Target, the Bacillaceae anti-sigma factor antagonist (stage II sporulation protein AA): MLEFEKIKTQRLLFVKCKGDLDIECEEIVHEELIPAMIHEKNVRVDFSNVHFVDSSGMGLLISLVKTLKDKDINITIQNINDDILEVFDLLQIPQIIGSDVLLLES

Starting design, an 85-residue minibinder: GIAEIVEELLRLIRRLLRSDDREDRALAARLTLYLIFMFLYLDPEEKEEQKRIGRRHRPELREIFRLLVRFRRALRDDDDDDDDD

The predicted pose of the binder on its target:
Amino acid sequence: MLEFEKIKTQRLLFVKCKGDLDIECEEIVHEELIPAMIHEKNVRVDFSNVHFVDSSGMGLLISLVKTLKDKDINITIQNINDDILEVFDLLQIPQIIGSDVLLLES
Amino acid sequence: GIAEIVEELLRLIRRLLRSDDREDRALAARLTLYLIFMFLYLDPEEKEEQKRIGRRHRPELREIFRLLVRFRRALRDDDDDDDDD
């Protein structure tokens, strides 16, 4: 089950996620995350404690990113672990959401 | 229904990812992307069914994730190695 913590500064909403990104996140994404993010210009999501993303979770992530980008909100996701990045790369997720969304710092 | 389609697709993806044929594993990756879009584009009335399917097949979805990681890493290793396995 996914948990998150929000830290807001004057111009940035930082969201630290913990747990698995899967189908259990549907309500959290649509009822908590998007509503919190939709009023911001810059959103940064931290995946350092996200260890697993399944097909349902990837769909939710795509939906979240597209919703924010449709409203001209800058979203980036940082600290994605290597296993998840390998799967994202194989499935061409960066091409779907925009490669600028994934902050790929070593 | 959608549950049976997802179940058949999961079975096929797992079989193809276990194949020694690189093209089978590549097909499995493409089918996994179709599965992602099926979850993304379900009608709101289908959301509860989507949740049941995701819960029922959680072990298979986790296995597919692990197999995809292995496939991706194997592709990377092929660029670096002289040996064929």

The binder's second and third helices lie across a largely helical site. On the target, Val87, Leu90, Leu91 and Ile96 form a hydrophobic patch beside Phe52 and the stretch from Ser55 to Ser63. Acidic residues flank it, with Asp20, Glu24 and Glu26 around Ile23 on one side and Asp83 and Glu86 on the other.

All structures and verdicts on binding here come from computed models of the interface, not from measurement. Each step edits the binder and is compared with the parent sequence, the best design up to that point.

## Step 1: Leu68

Leucine 68 to aspartate changes a third-helix residue that rests on the target's Val87 and Leu90. The variant scores far below the parent sequence. No reliable pose is found, probably because burying a charge against hydrophobic side chains is costly.

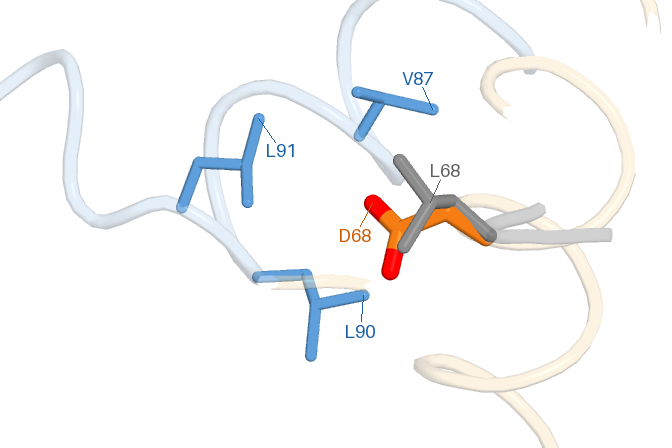
Leucine 68 to aspartate, overlaid on the parent's pose, with the old side chain gray, the new one orange and the target's Val87, Leu90 and Leu91 blue. In every panel, a dashed line is a polar contact in that particular model; the text goes by what most predictions agree on, which may be fewer bonds.

## Step 2: Gln50

Gln50, in the third helix, lies against the target's Ile23. Editing glutamine 50 to arginine leaves predicted binding about level. Arginine keeps that contact and adds a salt bridge to the target's Glu26, but an exposed ion pair may gain little in water.

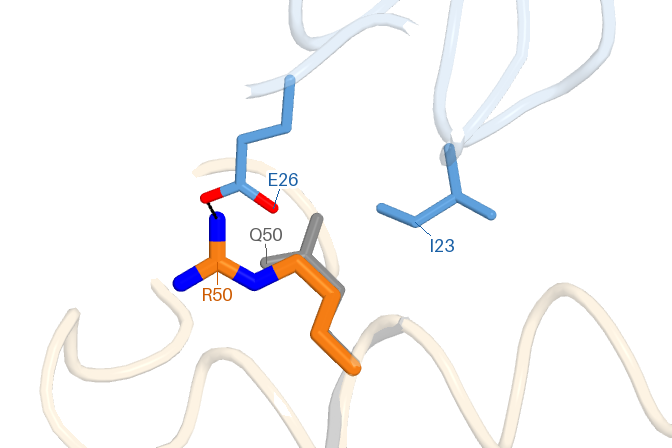
Glutamine 50 to arginine, with the target's Ile23 and Glu26.

## Step 3: Arg62

Arginine 62 to lysine alters a third-helix residue that pairs with the target's Asp20 and leans on its Phe52. The two designs score alike. Lysine keeps only the Phe52 contact, so the salt bridge seems dispensable here.

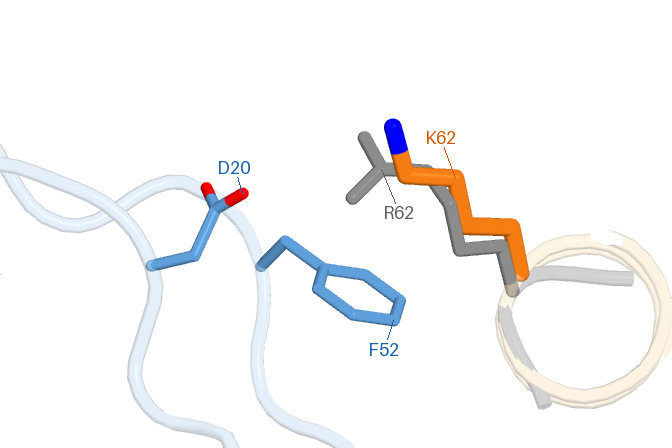
Arginine 62 to lysine, with the target's Asp20 and Phe52.

## Step 4: Arg55

One helix face over from the hydrophobic core of the site, the binder's Arg55 forms a salt bridge with the target's Glu24. Changing arginine 55 to lysine is expected neither to help nor to hurt. Lysine still touches Glu24 without the bridge, suggesting that this pairing also contributes little.

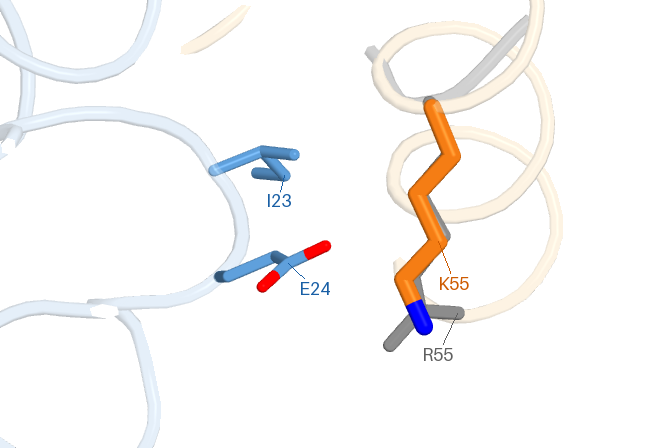
Arginine 55 to lysine, with the target's Ile23 and Glu24.

## Step 5: Ile36 and Lys51

Isoleucine 36 to threonine comes with lysine 51 to arginine. Ile36, in the second helix, sits against the target's Ser55 and Met58, while Lys51, in the third, touches its Ile23 and pairs with its Glu27. The variant is expected to be a much stronger binder and becomes the parent sequence.

Thr36 keeps its packing and hydrogen bonds to the target's Ser55, as the backbone of binder Thr32 now does too. Arg51 pairs with the target's Glu26, replacing binder Lys47, and binder Gln50 gains a hydrogen bond to target Ser56. A better polar match around the serines is a plausible cause, though neither edit can be credited alone.

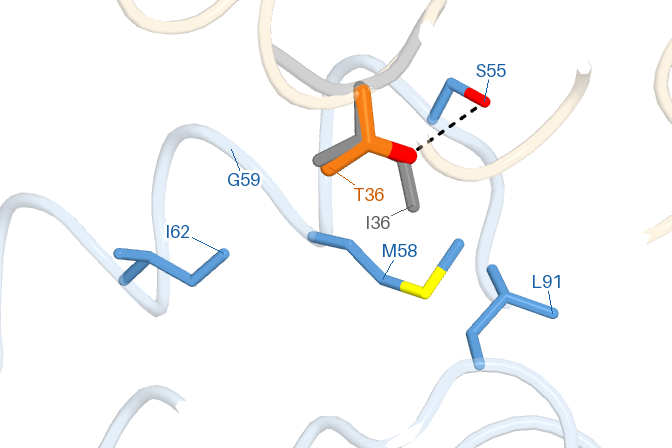
Isoleucine 36 to threonine, with the target's Ser55, Met58, Gly59, Ile62 and Leu91.

## Step 6: Thr36

Threonine 36 to valine puts a methyl in place of the hydroxyl that bonds to the target's Ser55. The result is a poorer predicted binder. Valine still touches Ser55 and Met58, but the hydrogen bonds from binder positions 32, 36 and 50 disappear. Since the side chains are nearly the same shape, the hydroxyl probably helps in this setting.

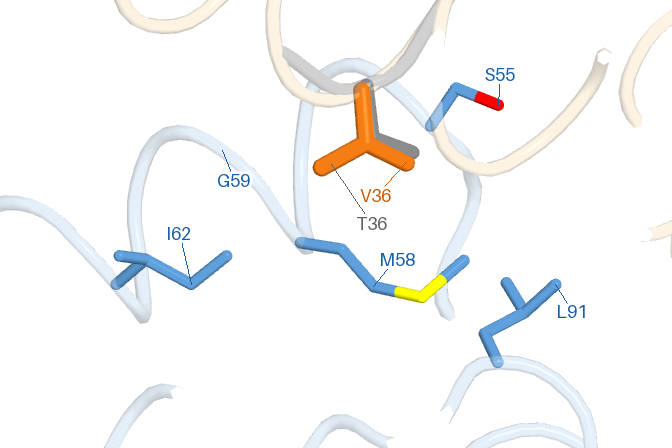
Threonine 36 to valine, with the target's Ser55, Met58, Gly59 and Ile62.

## Step 7: Arg72

Arg72, in the third helix, lies across the target's Leu90 and forms a salt bridge with its Glu86. Editing arginine 72 to histidine is expected to hurt badly. Histidine touches both residues but offers Glu86 only a hydrogen bond. Shorter and mostly neutral, it likely cannot match arginine's reach and charge.

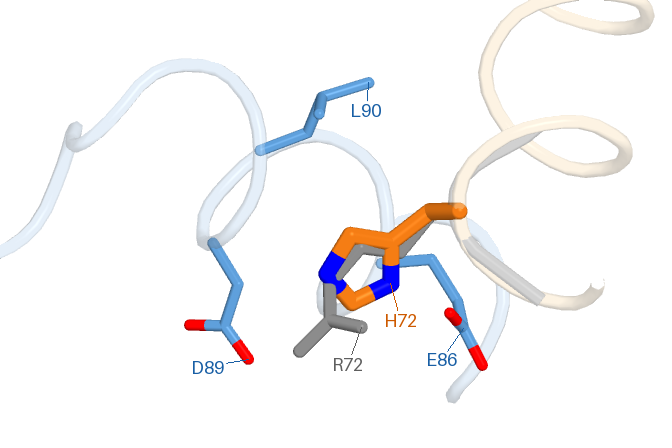
Arginine 72 to histidine, with the target's Glu86, Asp89 and Leu90.

## Step 8: Arg62 and Phe71

This step combines arginine 62 to glutamine with phenylalanine 71 to tyrosine. Arg62 meets the target's Asp20 and Phe52, and Phe71 rests on its Leu90. The pair scores below the parent sequence. Both residues keep their packing, but the Asp20 salt bridge goes. Lysine lost that bridge harmlessly in step 3, so the cost may lie in removing the charge or in adding a hydroxyl near the hydrophobic patch.

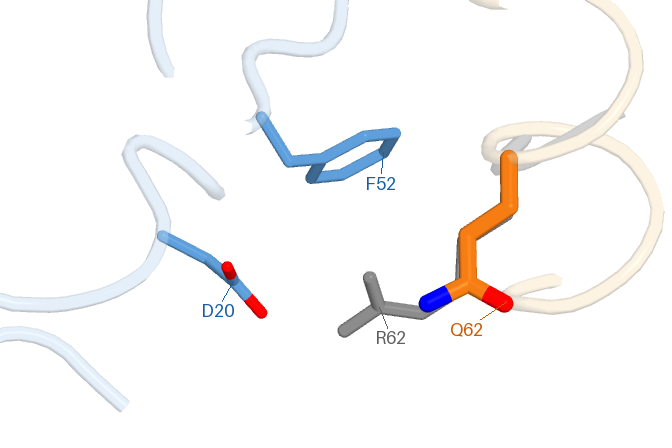
Arginine 62 to glutamine, with the target's Asp20 and Phe52.

## Step 9: Arg76

Arginine 76 to lysine changes another salt-bridge partner of the target's Glu86, late in the third helix. The variant is expected to be a weaker binder. Lysine keeps the bridge, and although binder Gln50 loses its distant bond to target Ser56, the contacts give no clear explanation.

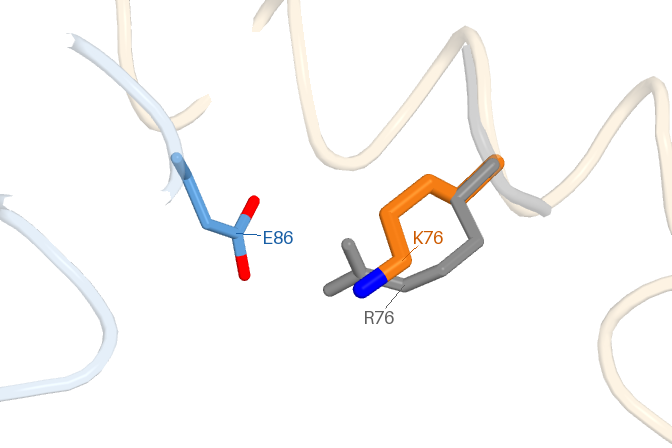
Arginine 76 to lysine, with the target's Glu86.

## Step 10: Gly54

Gly54, in the third helix, only grazes the target's Ile23. Editing glycine 54 to serine gives a better predicted binder, which becomes the parent sequence. Serine settles against Ile23 and hydrogen bonds to the target's Ser56, while binder Leu68 now reaches target Leu91. The small polar side chain probably fills a gap that glycine leaves open.

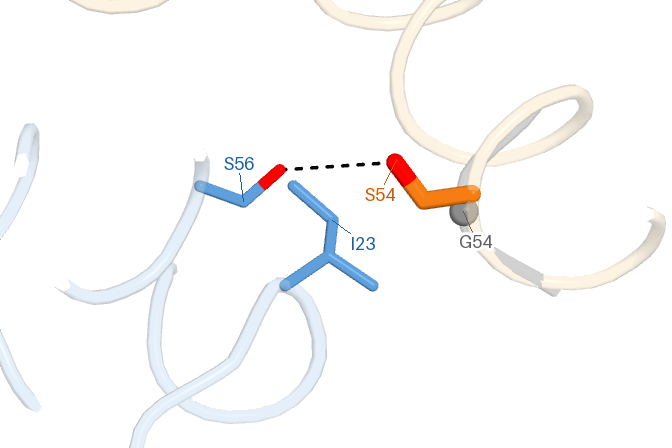
Glycine 54 to serine, with the target's Ile23 and Ser56.

## Step 11: Gln50

Glutamine 50 to tyrosine replaces a residue that now touches the target's Ile23 and bonds to its Ser56. The variant scores on a par with the parent sequence. Tyrosine lies against both, and binder Phe39 shifts toward target Ile23 and Leu60, but binder positions 50 and 54 lose their bonds to Ser56. New packing may offset the loss.

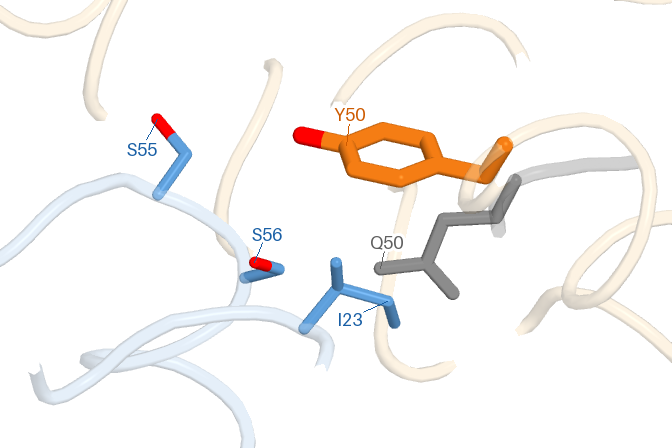
Glutamine 50 to tyrosine, with the target's Ile23, Ser55 and Ser56.

## Step 12: Leu68

The binder's Leu68 nests among the target's Val87, Leu90 and Leu91. Changing leucine 68 to tryptophan yields a far poorer predicted binder. Tryptophan retains only Leu90, and binder Phe65 and Arg72 also lose packing contacts. The ring is probably too bulky. Taken with step 1, this suggests that both size and hydrophobicity matter here.

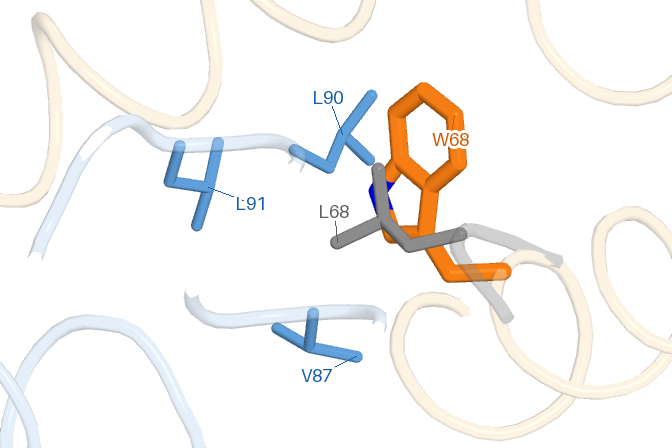
Leucine 68 to tryptophan, with the target's Val87, Leu90 and Leu91.

## Step 13: Leu61

Leucine 61 to isoleucine reshapes a third-helix side chain lying against the target's Asp54. Predicted binding is essentially unchanged, and isoleucine keeps the contact. Binder Thr32 and Thr36 lose their bonds to target Ser55, while binder Phe39 moves toward target Ile23 and Leu60, which may compensate.

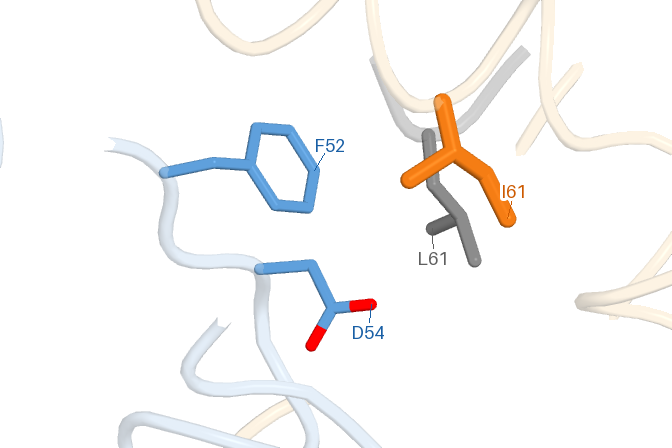
Leucine 61 to isoleucine, with the target's Phe52 and Asp54.

## Step 14: Arg18

Arg18, in the first helix, has no consistent contact with the target. With arginine 18 to lysine, the design scores much as before. Lysine also stays clear of the target, so the conservative edit presumably has little to disturb.

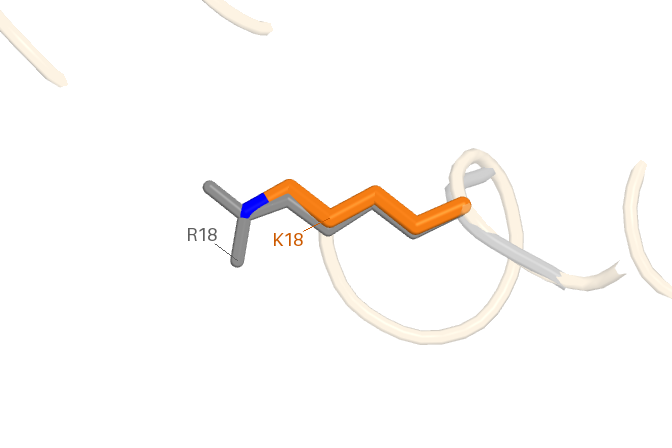
Arginine 18 to lysine, with no target residue near enough to draw.

## Step 15: Thr36 and Lys47

Threonine 36 to valine is paired with lysine 47 to arginine. Thr36 bonds to the target's Ser55 and touches its Met58, while Lys47, in the third helix, just brushes its Glu26. Together the edits are expected to hurt. Arg47 makes no firmer contact, and binder positions 32 and 36 lose their bonds to Ser55. The missing hydroxyl is the likelier cause, given step 6.

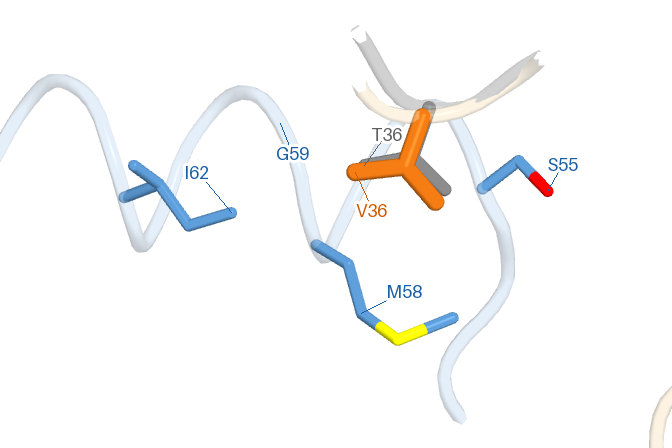
Threonine 36 to valine, with the target's Ser55, Met58, Gly59 and Ile62.

## Step 16: Thr36 and Leu61

Threonine 36 to valine now accompanies leucine 61 to isoleucine, changing the residues that meet the target's Ser55 and Met58, and its Asp54, respectively. This variant scores about level with the parent sequence. The Ser55 bonds vanish again, but binder Phe39 gains the target's Ile23, Gly59 and Leu60. As in step 13, Ile61 may favor an alternative fit that depends less on the hydroxyl.

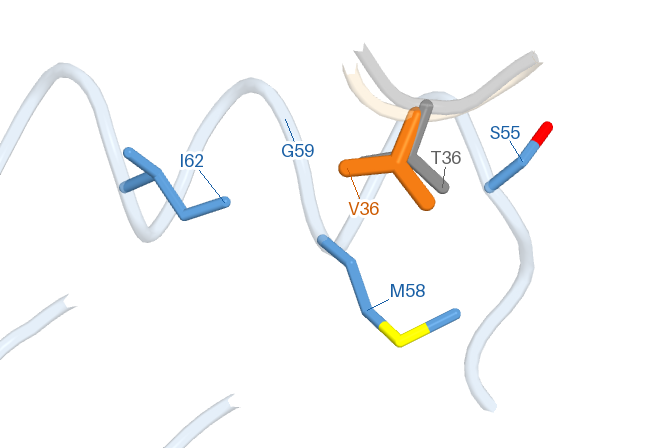
Threonine 36 to valine, with the target's Ser55, Met58, Gly59 and Ile62.

## Step 17: Phe37 and Phe39

Phenylalanine 37 to tyrosine and phenylalanine 39 to tryptophan both fall in the second helix. Phe37 touches the target's Ile96, and Phe39 covers its Ser55 and Ser56. The variant is a poorer predicted binder. Both rings keep their contacts, and Trp39 bonds to Ser55 while binder Thr32 and Thr36 cease to. The larger ring may disrupt the local fit, or Tyr37 may be too polar for Ile96; the effects cannot be separated.

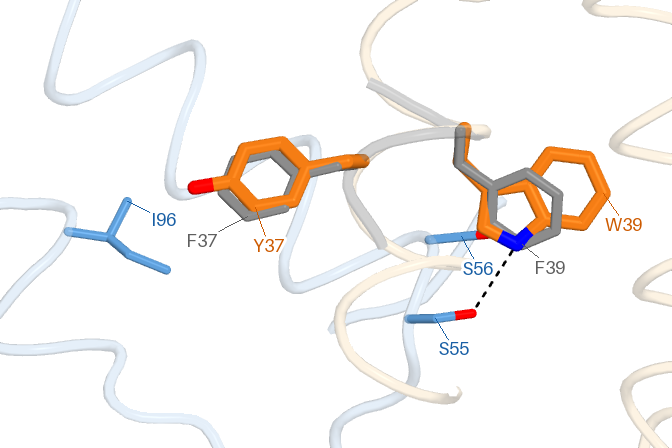
Phenylalanine 37 to tyrosine and phenylalanine 39 to tryptophan, with the target's Ser55, Ser56 and Ile96.

## Step 18: Leu33

Leucine 33 to alanine shortens a second-helix side chain resting on the target's Leu91 and Ile96. The edit is expected to weaken binding. Alanine hardly reaches Leu91, and binder Leu68 loses that residue too, so the edit probably leaves a cavity over the hydrophobic patch.

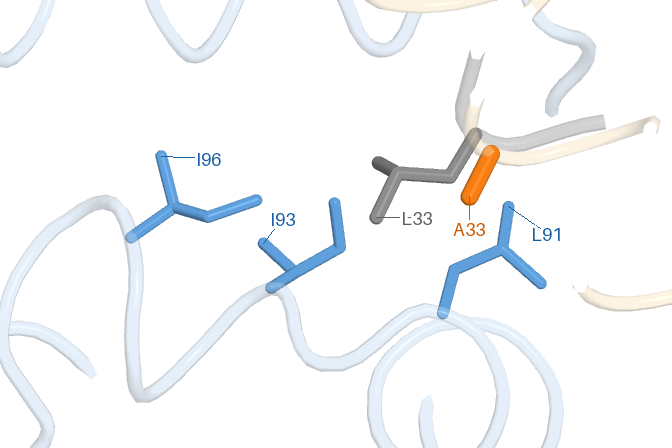
Leucine 33 to alanine, with the target's Leu91, Ile93 and Ile96.

## What the target wants

The best design carries isoleucine 36 to threonine, lysine 51 to arginine and glycine 54 to serine. It scores far above the starting design, with a confidently predicted interface.

Final sequence: GIAEIVEELLRLIRRLLRSDDREDRALAARLTLYLTFMFLYLDPEEKEEQRRISRRHRPELREIFRLLVRFRRALRDDDDDDDDD

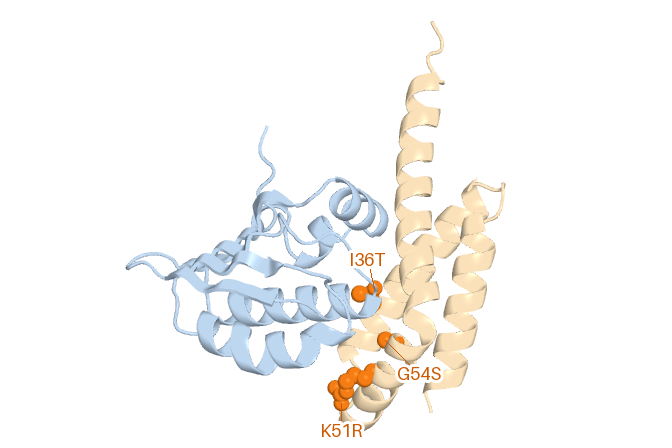
The final complex, with the target pale blue, the binder pale orange and the side chains that differ from the start as orange spheres.

The predictions favor well-fitted hydrophobic side chains over the target's Val87, Leu90, Leu91 and Ile96, especially leucine at binder positions 33 and 68. Binder Leu40 and Phe65 also pack broadly, though neither is tested. Near the target's Ser55 and Ser56, the models prefer small hydroxyl-bearing residues, serine at binder position 54 and threonine at 36, although valine passes at 36 alongside Ile61. Facing the target's Glu86, they favor arginine at binder position 72 above all, and also at 76.

Binder positions 18, 50, 55, 61 and 62 tolerate the single edits tried, and an extra salt bridge brings no automatic gain. The predictions argue against acidic or oversized residues at 68, truncation at 33, histidine at 72, and the combinations of Tyr37 with Trp39 and Gln62 with Tyr71.